Biochemist: A tryptophan sits among phenylalanines and charged side chains at a mostly helical site on our target, a STAS/SEC14 domain-containing protein from Maribacter. The binder is a nanobody, numbered sequentially along its chain rather than by an antibody scheme.

The target sequence is: MGWKSEYNNVENIMELTLEGVMDFKTLTEAIFIIVESAKNHNTVKYLADCRLVMTEFGRGQIFELINRFFPEWDIPIGSIVSIIEPKDIDAKTKAEFYVYAVKKLGWDADIFPNRKRALEWLNKH

The starting nanobody is: QVQLQESGGGLVQAGDSLRLSCTTSGSFSNKLVMGWFRQAPGEEREFGASISKHGDTNYADSVKGRFTISRDNAKNTVYLQMNSLKAEDTAVYYCAASPFPIPLRAEDYNYWGQGTQVTVSS

Co-folded model of the target and the binder:
């Protein structure tokens, strides 16, 4: 189970890579850190590489993260999230729910089959 | 990475007071909820107190009214003031940190100190 975050200074985006079996506590830490780093780099654009992730959390925890935790973290309205879809079907379903849920908050978000497509979409904004 | 280090433990008599300190370092440490847990021999870690980045506090019933958690973000330090100590307060006390807004269980905390022993003699 692992994650890595980095700032892509060429594209001015935050990049997150998730891999292995991911539980809710670790996901929450990863997202908290990348959000704080995004604020420090003055960007609202995120690329999440989820190709190798499997999830140990449910839709209820995703809902809690988006609707209870995100407001406490002062995340800018209008954040833009591009996701490279998981290969694992259950994780892909969770990522699709995440996209649906953040769009309800007014974010722009979508999910893509590969990095090229995900990055092209992110850069058009 | 957040790093936490406790200090201030020791041997005291029942009825005494003791103040524990926890210094924090690392990126974003002042944006985390801070907590104190304790673990007596042969038992699981037990929630004691927590304080949000905004100063909102929570206490376990067993310590409410006797213990006070506070934080000084300018000094990157969290305190646990323990008054009217009882033998049953004897434990290793752990400082912990979480990005969760209200983390009440040990499993909600991502970062832990190494612990400091508090021993209360009768």
């Amino acid at each position: 189970m692992g994650w890595k975050s980095e700032y892509n200074n060429v594209e001015n985006i935050m990049e997150l890579t998730l891999e292995g079996v991911m539980d809710f506590k670790t996901l929450t830490e990863a997202i908290f850190i990348i959000v704080e780093s995004a604020k420090n780099h003055n960007t609202v654009k995120y690329l999440a590489d989820c190709r190798l992730v499997m999830t140990e959390f449910g839709r209820g925890q995703i809902f809690e993260l988006i609707n209870r935790f995100f407001p406490e973290w002062d995340i800018p309205i209008g954040s833009i999230v591009s996701i490279i879809e998981p290969k694992d079907i259950d994780a892909k379903t969770k990522a699709e729910f995440y996209v649906y849920a953040v769009k309800k908050l007014g974010w722009d978000a979508d999910i893509f089959p590969n990095r090229k497509r995900a990055l092209e979409w992110l850069n058009k904004h | 990475q957040v790093q936490l280090q406790e200090s201030g433990g020791g041997l005291v008599q029942a009825g005494d007071s003791l103040r524990l300190s926890c210094t924090t370092s690392g990126s974003f440490s002042n944006k985390l909820v801070m907590g104190w847990f304790r673990q007596a021999p042969g038992e699981e870690r037990e929630f004691g107190a927590s304080i949000s980045k905004h100063g909102d506090t929570n206490y376990a019933d067993s310590v409410k009214g006797r213990f006070t958690i506070s934080r000084d973000n300018a000094k990157n330090t969290v305190y646990l003031q323990m008054n009217s100590l009882k033998a049953e307060d004897t434990a290793v006390y752990y400082c912990a940190a979480s990005p969760f807004p209200i983390p009440l269980r040990a499993e909600d905390y991502n970062y832990w100190g190494q612990g400091t022993q508090v021993t209360v003699s009768s």

How do they meet?

Structural biologist: Every structure and binding effect we discuss is a computed prediction, not a measurement. That tryptophan, Trp73, hydrogen-bonds to the backbone of the binder's Pro99 in CDR3. The binder's Phe28, Leu32 and Pro99 gather around target Phe32, while its Phe100 and Pro101 rest against target Phe69.

Biochemist: Can you tell me whether K53R, in the binder's CDR2, damages the interface?

Structural biologist: No, it is predicted to benefit binding. Lys53 hydrogen-bonds to the backbone of target Glu72. Arg53 instead forms a salt bridge with target Glu36 and lies against Trp73, despite the target's positive Lys39 nearby. Binder Lys31 gives up its own bridge to Glu36, while binder His54 gains hydrogen bonds to target Glu72 and Asp74. Arginine's flat, charged end plausibly suits this acidic and aromatic patch. This variant becomes the parent sequence, the basis for further edits.

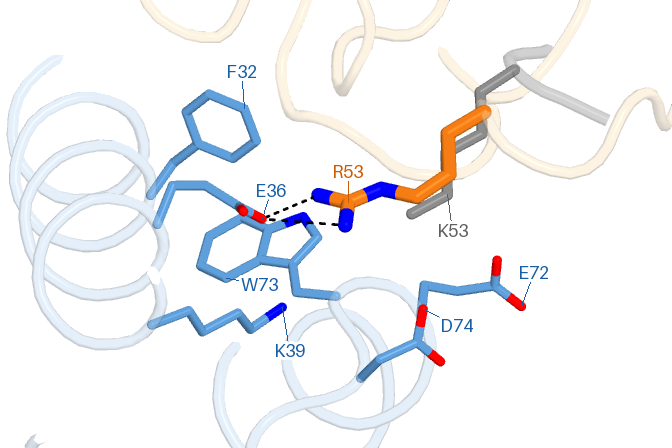
K53R is shown with the old side chain gray, the new one orange, and target residues including Glu36, Lys39 and Trp73 blue. Only one of the repeated predictions is pictured each time, with dashes for its possible hydrogen bonds; the text counts only contacts that most of the models share.

Biochemist: How's binding affected by P101F in CDR3?

Structural biologist: Very negatively, in the prediction. Phe101 keeps proline's contacts with target Phe69 and Glu72 and adds Arg68, so its contacts don't explain the drop. Proline's rigidity may help shape the loop. The parent sequence stays.

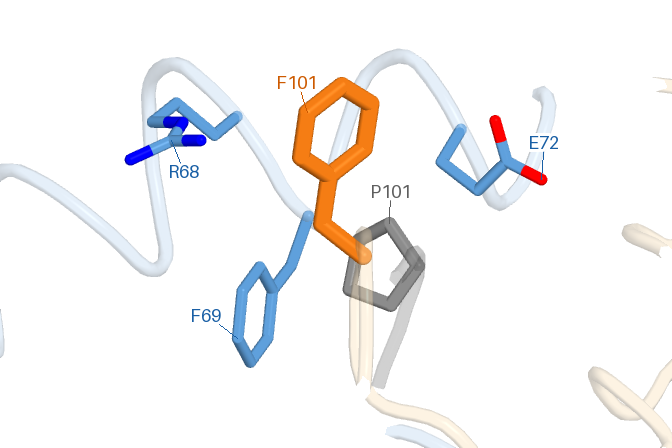
P101F is shown beside target Arg68, Phe69 and Glu72.

Biochemist: How does binding shift, if at all, with F28V in CDR1 plus P99L and P101L in CDR3?

Structural biologist: Predicted binding shifts sharply downward. Phe28 spans target Phe32, Glu36, Ser37 and Asn40, whereas the smaller valine reaches only Phe32. Leu99 touches more of the target but loses the backbone hydrogen bond to Trp73, and Leu101 adds target Arg68. Binder Arg53 also loses its salt bridge. No single edit can be blamed, and none is kept.

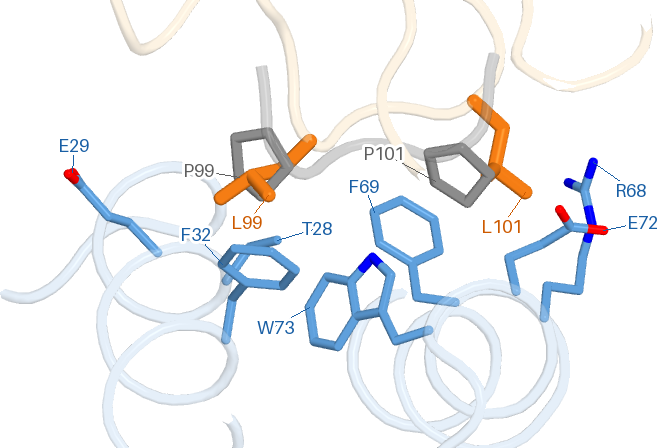
P99L and P101L are shown with target residues including Phe32, Phe69 and Trp73.

Biochemist: So if I introduce R53G, does binding go down?

Structural biologist: Yes, it is expected to drop. Glycine has no side chain to reach target Glu36 or Trp73, and binder His54 loses its hydrogen bonds too. Binder Lys31 resumes its bridge to Glu36, apparently without making up the difference. Arg53 stays.

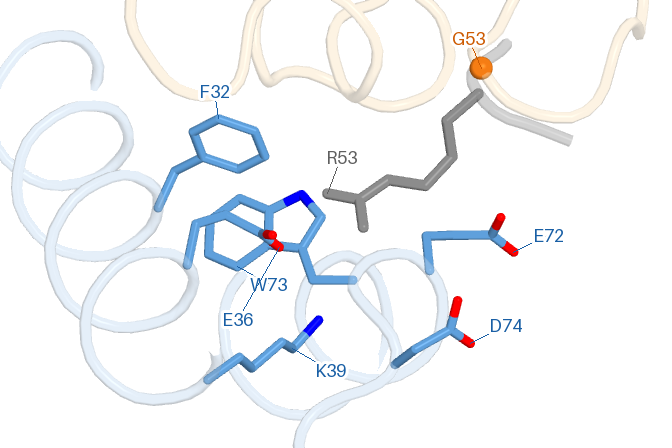
R53G is shown near target Glu36, Glu72, Trp73 and Asp74.

Biochemist: If F100Y goes into CDR3, is the complex more or less stable?

Structural biologist: About equally stable, as modelled. Either ring sits against target Phe24, Thr28 and Phe69, so the added hydroxyl seems tolerated without offering much. The parent sequence is unchanged by this step.

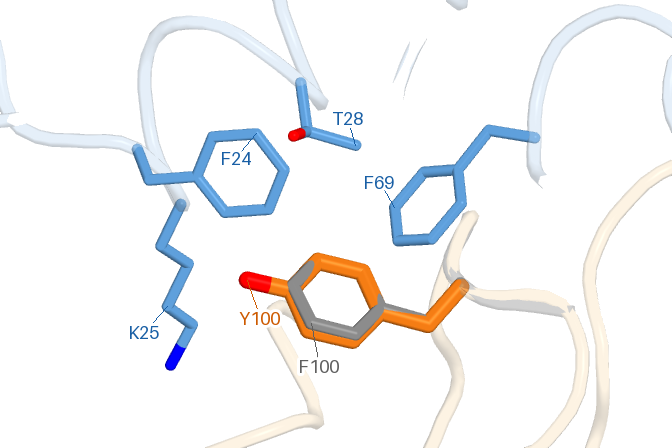
F100Y is shown with target Phe24, Lys25, Thr28 and Phe69.

Biochemist: Do P99K, D108N and Y109F, together in CDR3, damage the interface?

Structural biologist: Yes, predicted binding suffers badly. In the parent sequence, Pro99 contacts target Thr28, Phe32 and Trp73, Asp108 grazes target Lys25, and the backbone of Tyr109 hydrogen-bonds to that lysine. The variant cannot be placed reliably on the target, so there are no new contacts to interpret. These edits are dropped.

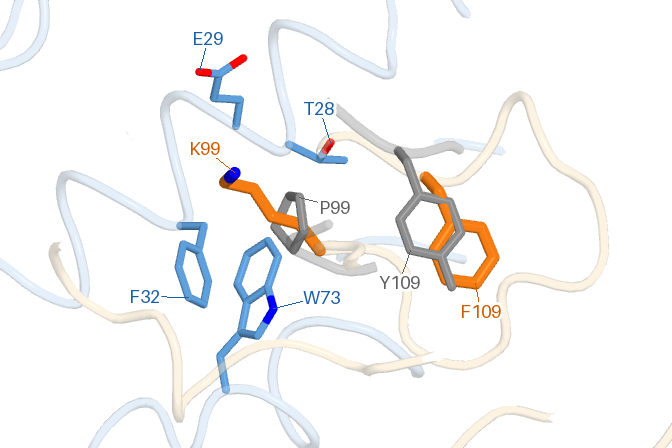
P99K and Y109F are shown with target Thr28, Glu29, Phe32 and Trp73.

Biochemist: How's binding affected by D56R in CDR2 with F100Y and N110Y in CDR3?

Structural biologist: Positively, by the computation. Asp56 has no lasting contact, while Arg56 reverses the charge and pairs with target Glu72. Asn110 touches target Lys25, and Tyr110 adds a hydrogen bond to its backbone and contact with target Glu29. Tyr100 lets go of target Phe24, and binder Arg53 gains a bridge to target Asp74. Since F100Y alone is neutral, the other edits are likelier contributors, though neither is isolated. All three enter the parent sequence.

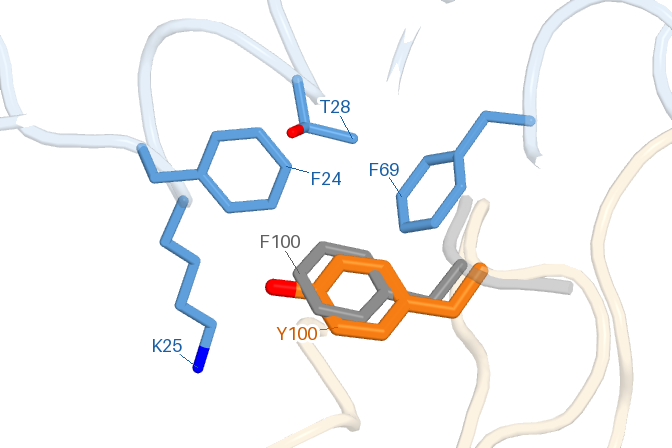
F100Y is shown beside target Phe24, Thr28 and Phe69.

Biochemist: Which way does binding shift, if at all, with R53Y?

Structural biologist: Steeply downward, in the model. Arg53 bridges to target Glu36 and Asp74 and lies against Trp73, whereas tyrosine only brushes Asp74. A neutral ring apparently cannot replace the long, positive side chain, so Arg53 remains.

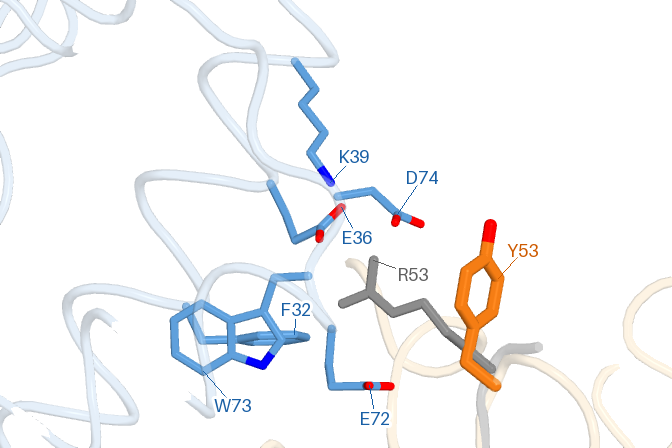
R53Y is shown near target Glu36, Trp73 and Asp74.

Biochemist: If I introduce Y110R, does binding go down?

Structural biologist: Yes, predicted binding drops a long way. Arg110 still touches target Lys25 and Glu29, even forming a salt bridge with the latter, but loses the hydrogen bond to the Lys25 backbone. Tyrosine's ring and hydrogen bond may be worth more here than a charge pair, especially beside a positive lysine. Tyr110 stays.

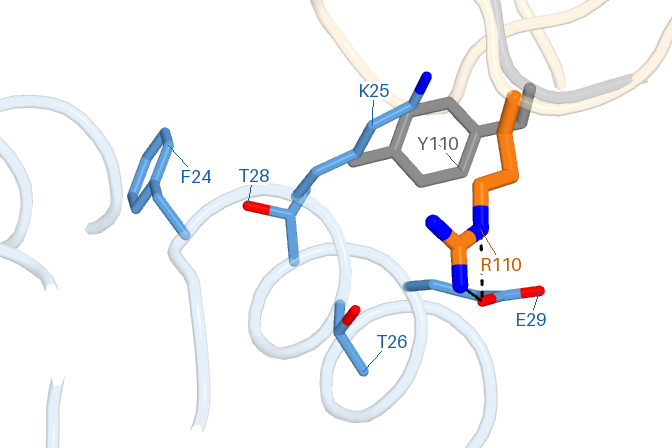
Y110R is shown with target residues including Lys25, Thr28 and Glu29.

Biochemist: With L32Q in CDR1, would the complex be more or less stable?

Structural biologist: Much less stable, the prediction says. The binder's Leu32 rests against the target's Phe32, and with glutamine no trustworthy arrangement of the complex emerges. A polar amide is probably a poor substitute in that hydrophobic contact. Leucine is retained.

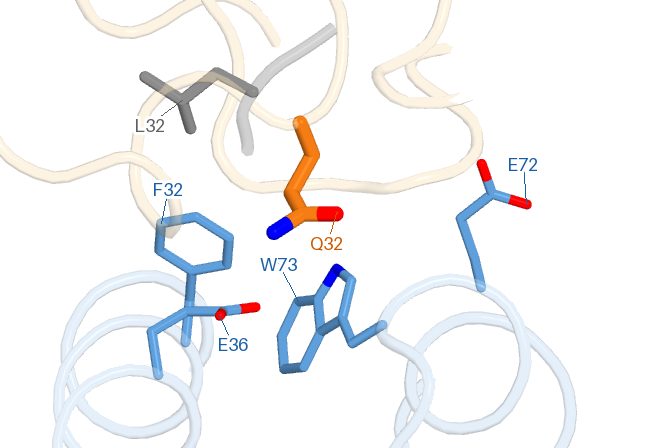
L32Q is laid onto the earlier design's pose, with target Phe32, Glu36, Glu72 and Trp73.

Biochemist: Does combining S52G and R53Y in CDR2 with Y110F harm the interface?

Structural biologist: Yes, binding is expected to suffer greatly. Gly52 loses serine's faint contact with target Glu72, and Tyr53 again gives up arginine's salt bridges. Phe110 lies against target Lys25, Thr28 and Glu29 but lacks tyrosine's hydrogen bond. R53Y is very costly alone, so this step says little about the others. None is carried forward.

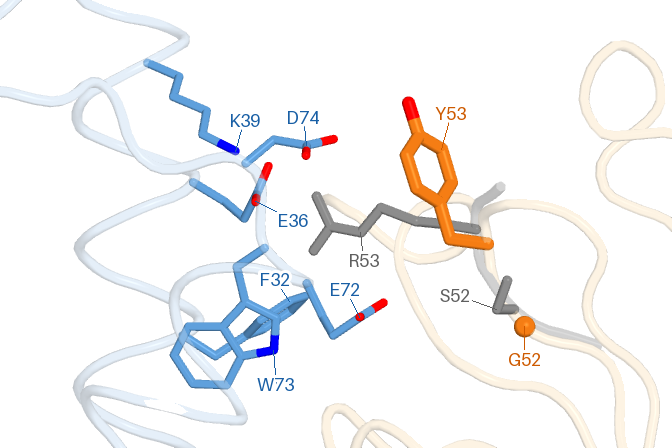
R53Y and S52G are shown near target Glu36, Glu72, Trp73 and Asp74.

Biochemist: How's binding affected by V33T in CDR1?

Structural biologist: Positively, as predicted by the model. Neither valine nor the similarly shaped, more polar threonine makes steady contact with the target. Binder Arg53 gains contact with target Glu72 and loses a hydrogen bond to the Trp73 backbone, while binder Pro101 loses touch with target Arg68. Those shifts don't clearly explain the gain, which may be indirect. Thr33 joins the parent sequence.

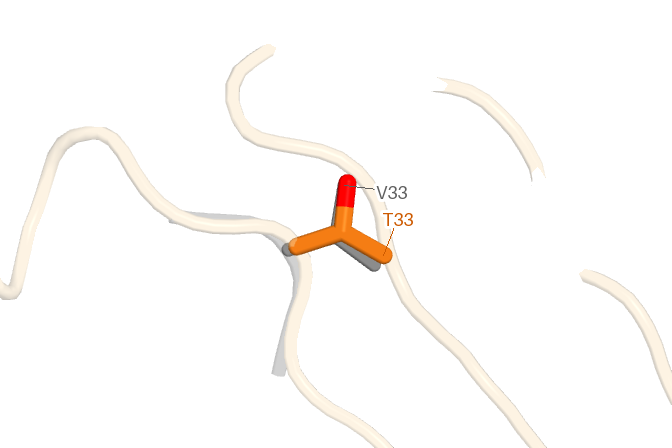
V33T is shown with no target residue close enough to be drawn.

Biochemist: Can you tell me how binding shifts, if at all, with R56A, P101V and E107D?

Structural biologist: Computed binding shifts downward. Ala56 loses the salt bridge to target Glu72, although binder Ser52 gains a hydrogen bond there. Val101 keeps proline's partners, and Asp107 in CDR3 keeps its backbone hydrogen bond to target Lys25. Binder Pro99 no longer nestles against target Trp73. Lost charge or a looser loop could each matter, and the parent sequence stands.

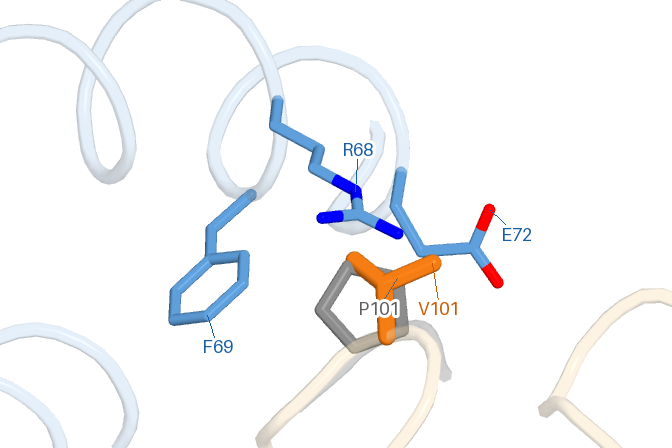
P101V is shown beside target Arg68, Phe69 and Glu72.

Biochemist: So if I introduce F28Y, P101V and E107Q, does binding go down?

Structural biologist: Yes, it drops in the prediction. Tyr28 keeps target Phe32, Glu36 and Ser37 but loses Ile33. Val101 adds target Arg68, and Gln107 preserves the backbone bond to target Lys25. Binder Pro99 again loses its fit against target Trp73, which casts suspicion on the shared P101V without isolating it. These edits are set aside.

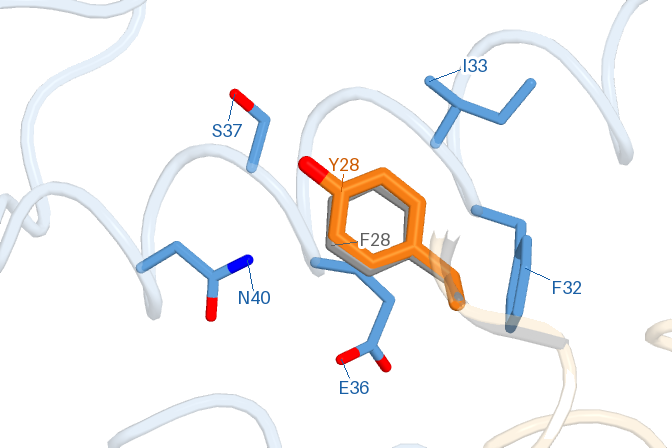
F28Y is shown with target Phe32, Ile33, Glu36, Ser37 and Asn40.

Biochemist: If L32R goes into the binder, is the complex more or less stable?

Structural biologist: Less stable, as computed. Arginine keeps contact with target Phe32 and adds a salt bridge to Glu29, but binder Phe28 loses target Glu36 and Ser37. Taken with the glutamine result, this suggests a preference for a compact hydrophobic side chain. Leu32 stays.

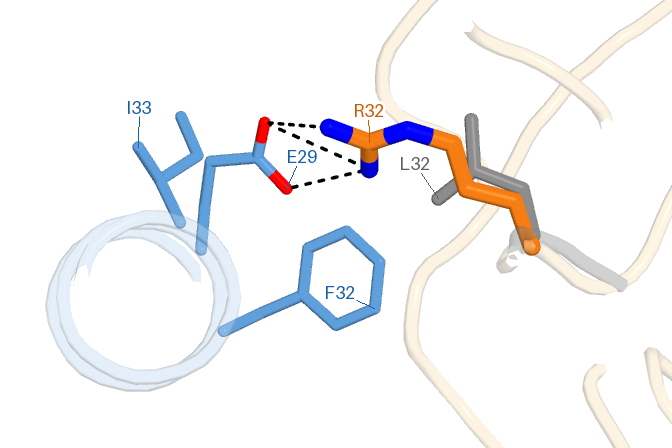
L32R is shown beside target Glu29, Phe32 and Ile33.

Biochemist: Would H54F in CDR2, with E107D and Y111R in CDR3, damage the interface?

Structural biologist: Yes, modelled binding suffers severely. His54 hydrogen-bonds to target Asp74 and the Glu72 backbone, whereas phenylalanine's nonpolar ring merely skims Glu72. Asp107 keeps its backbone bond, and Arg111 replaces a hydrogen bond to target Glu29 with a salt bridge. Binder Arg53 and Pro99 both lose their packing against target Trp73. The histidine's loss may matter, but the edits aren't separated, and none is kept.

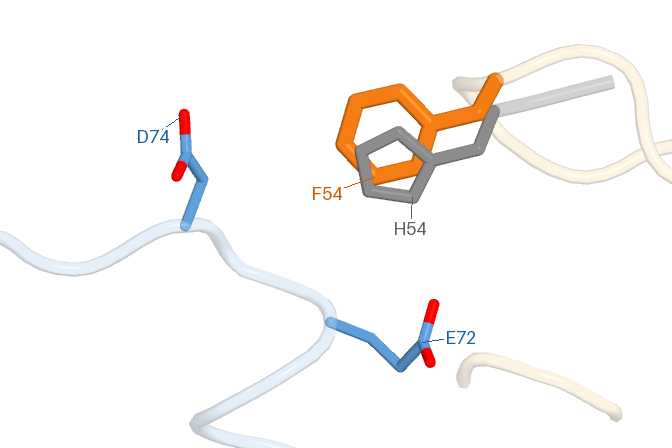
H54F is shown with target Glu72 and Asp74.

Biochemist: Which design comes out best overall?

Structural biologist: The one carrying V33T, K53R, D56R, F100Y and N110Y. It is predicted to bind far better than the start, with a confidently modelled interface.

Its sequence is: QVQLQESGGGLVQAGDSLRLSCTTSGSFSNKLTMGWFRQAPGEEREFGASISRHGRTNYADSVKGRFTISRDNAKNTVYLQMNSLKAEDTAVYYCAASPYPIPLRAEDYYYWGQGTQVTVSS

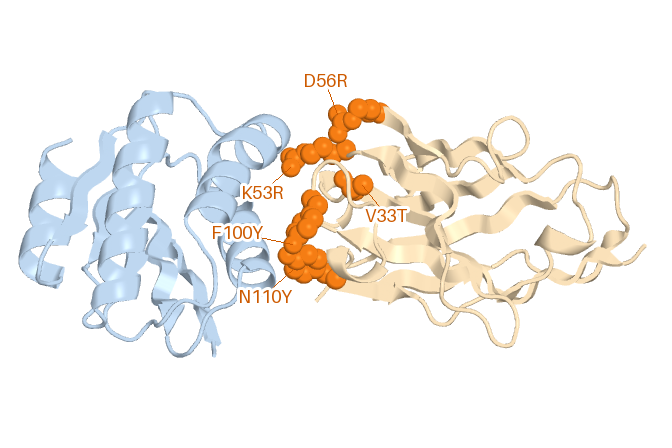
The whole final complex is shown with the target pale blue, the binder pale orange, and side chains that differ from the start as orange spheres.

Biochemist: What does this target want from a binder?

Structural biologist: The predictions favor a positive, hydrogen-bonding CDR2 facing target Glu36, Glu72, Trp73 and Asp74. Binder Arg53 has the clearest support, while the cases for His54 and Arg56 rest on combined edits. Around target Phe32 they favor the binder's hydrophobic Leu32, and probably Phe28 and Pro99, with Thr33 apparently helping indirectly. Against target Phe69, binder position 100 accepts phenylalanine or tyrosine, and 101 does best as proline. Beside target Lys25 and Glu29, they favor tyrosine at binder position 110.

They argue against glycine or tyrosine at binder position 53, polar replacements for Leu32, and a bulky ring in place of Pro101. They also disfavor arginine at binder positions 32 and 110, where a new salt bridge to target Glu29 comes with weaker predicted binding.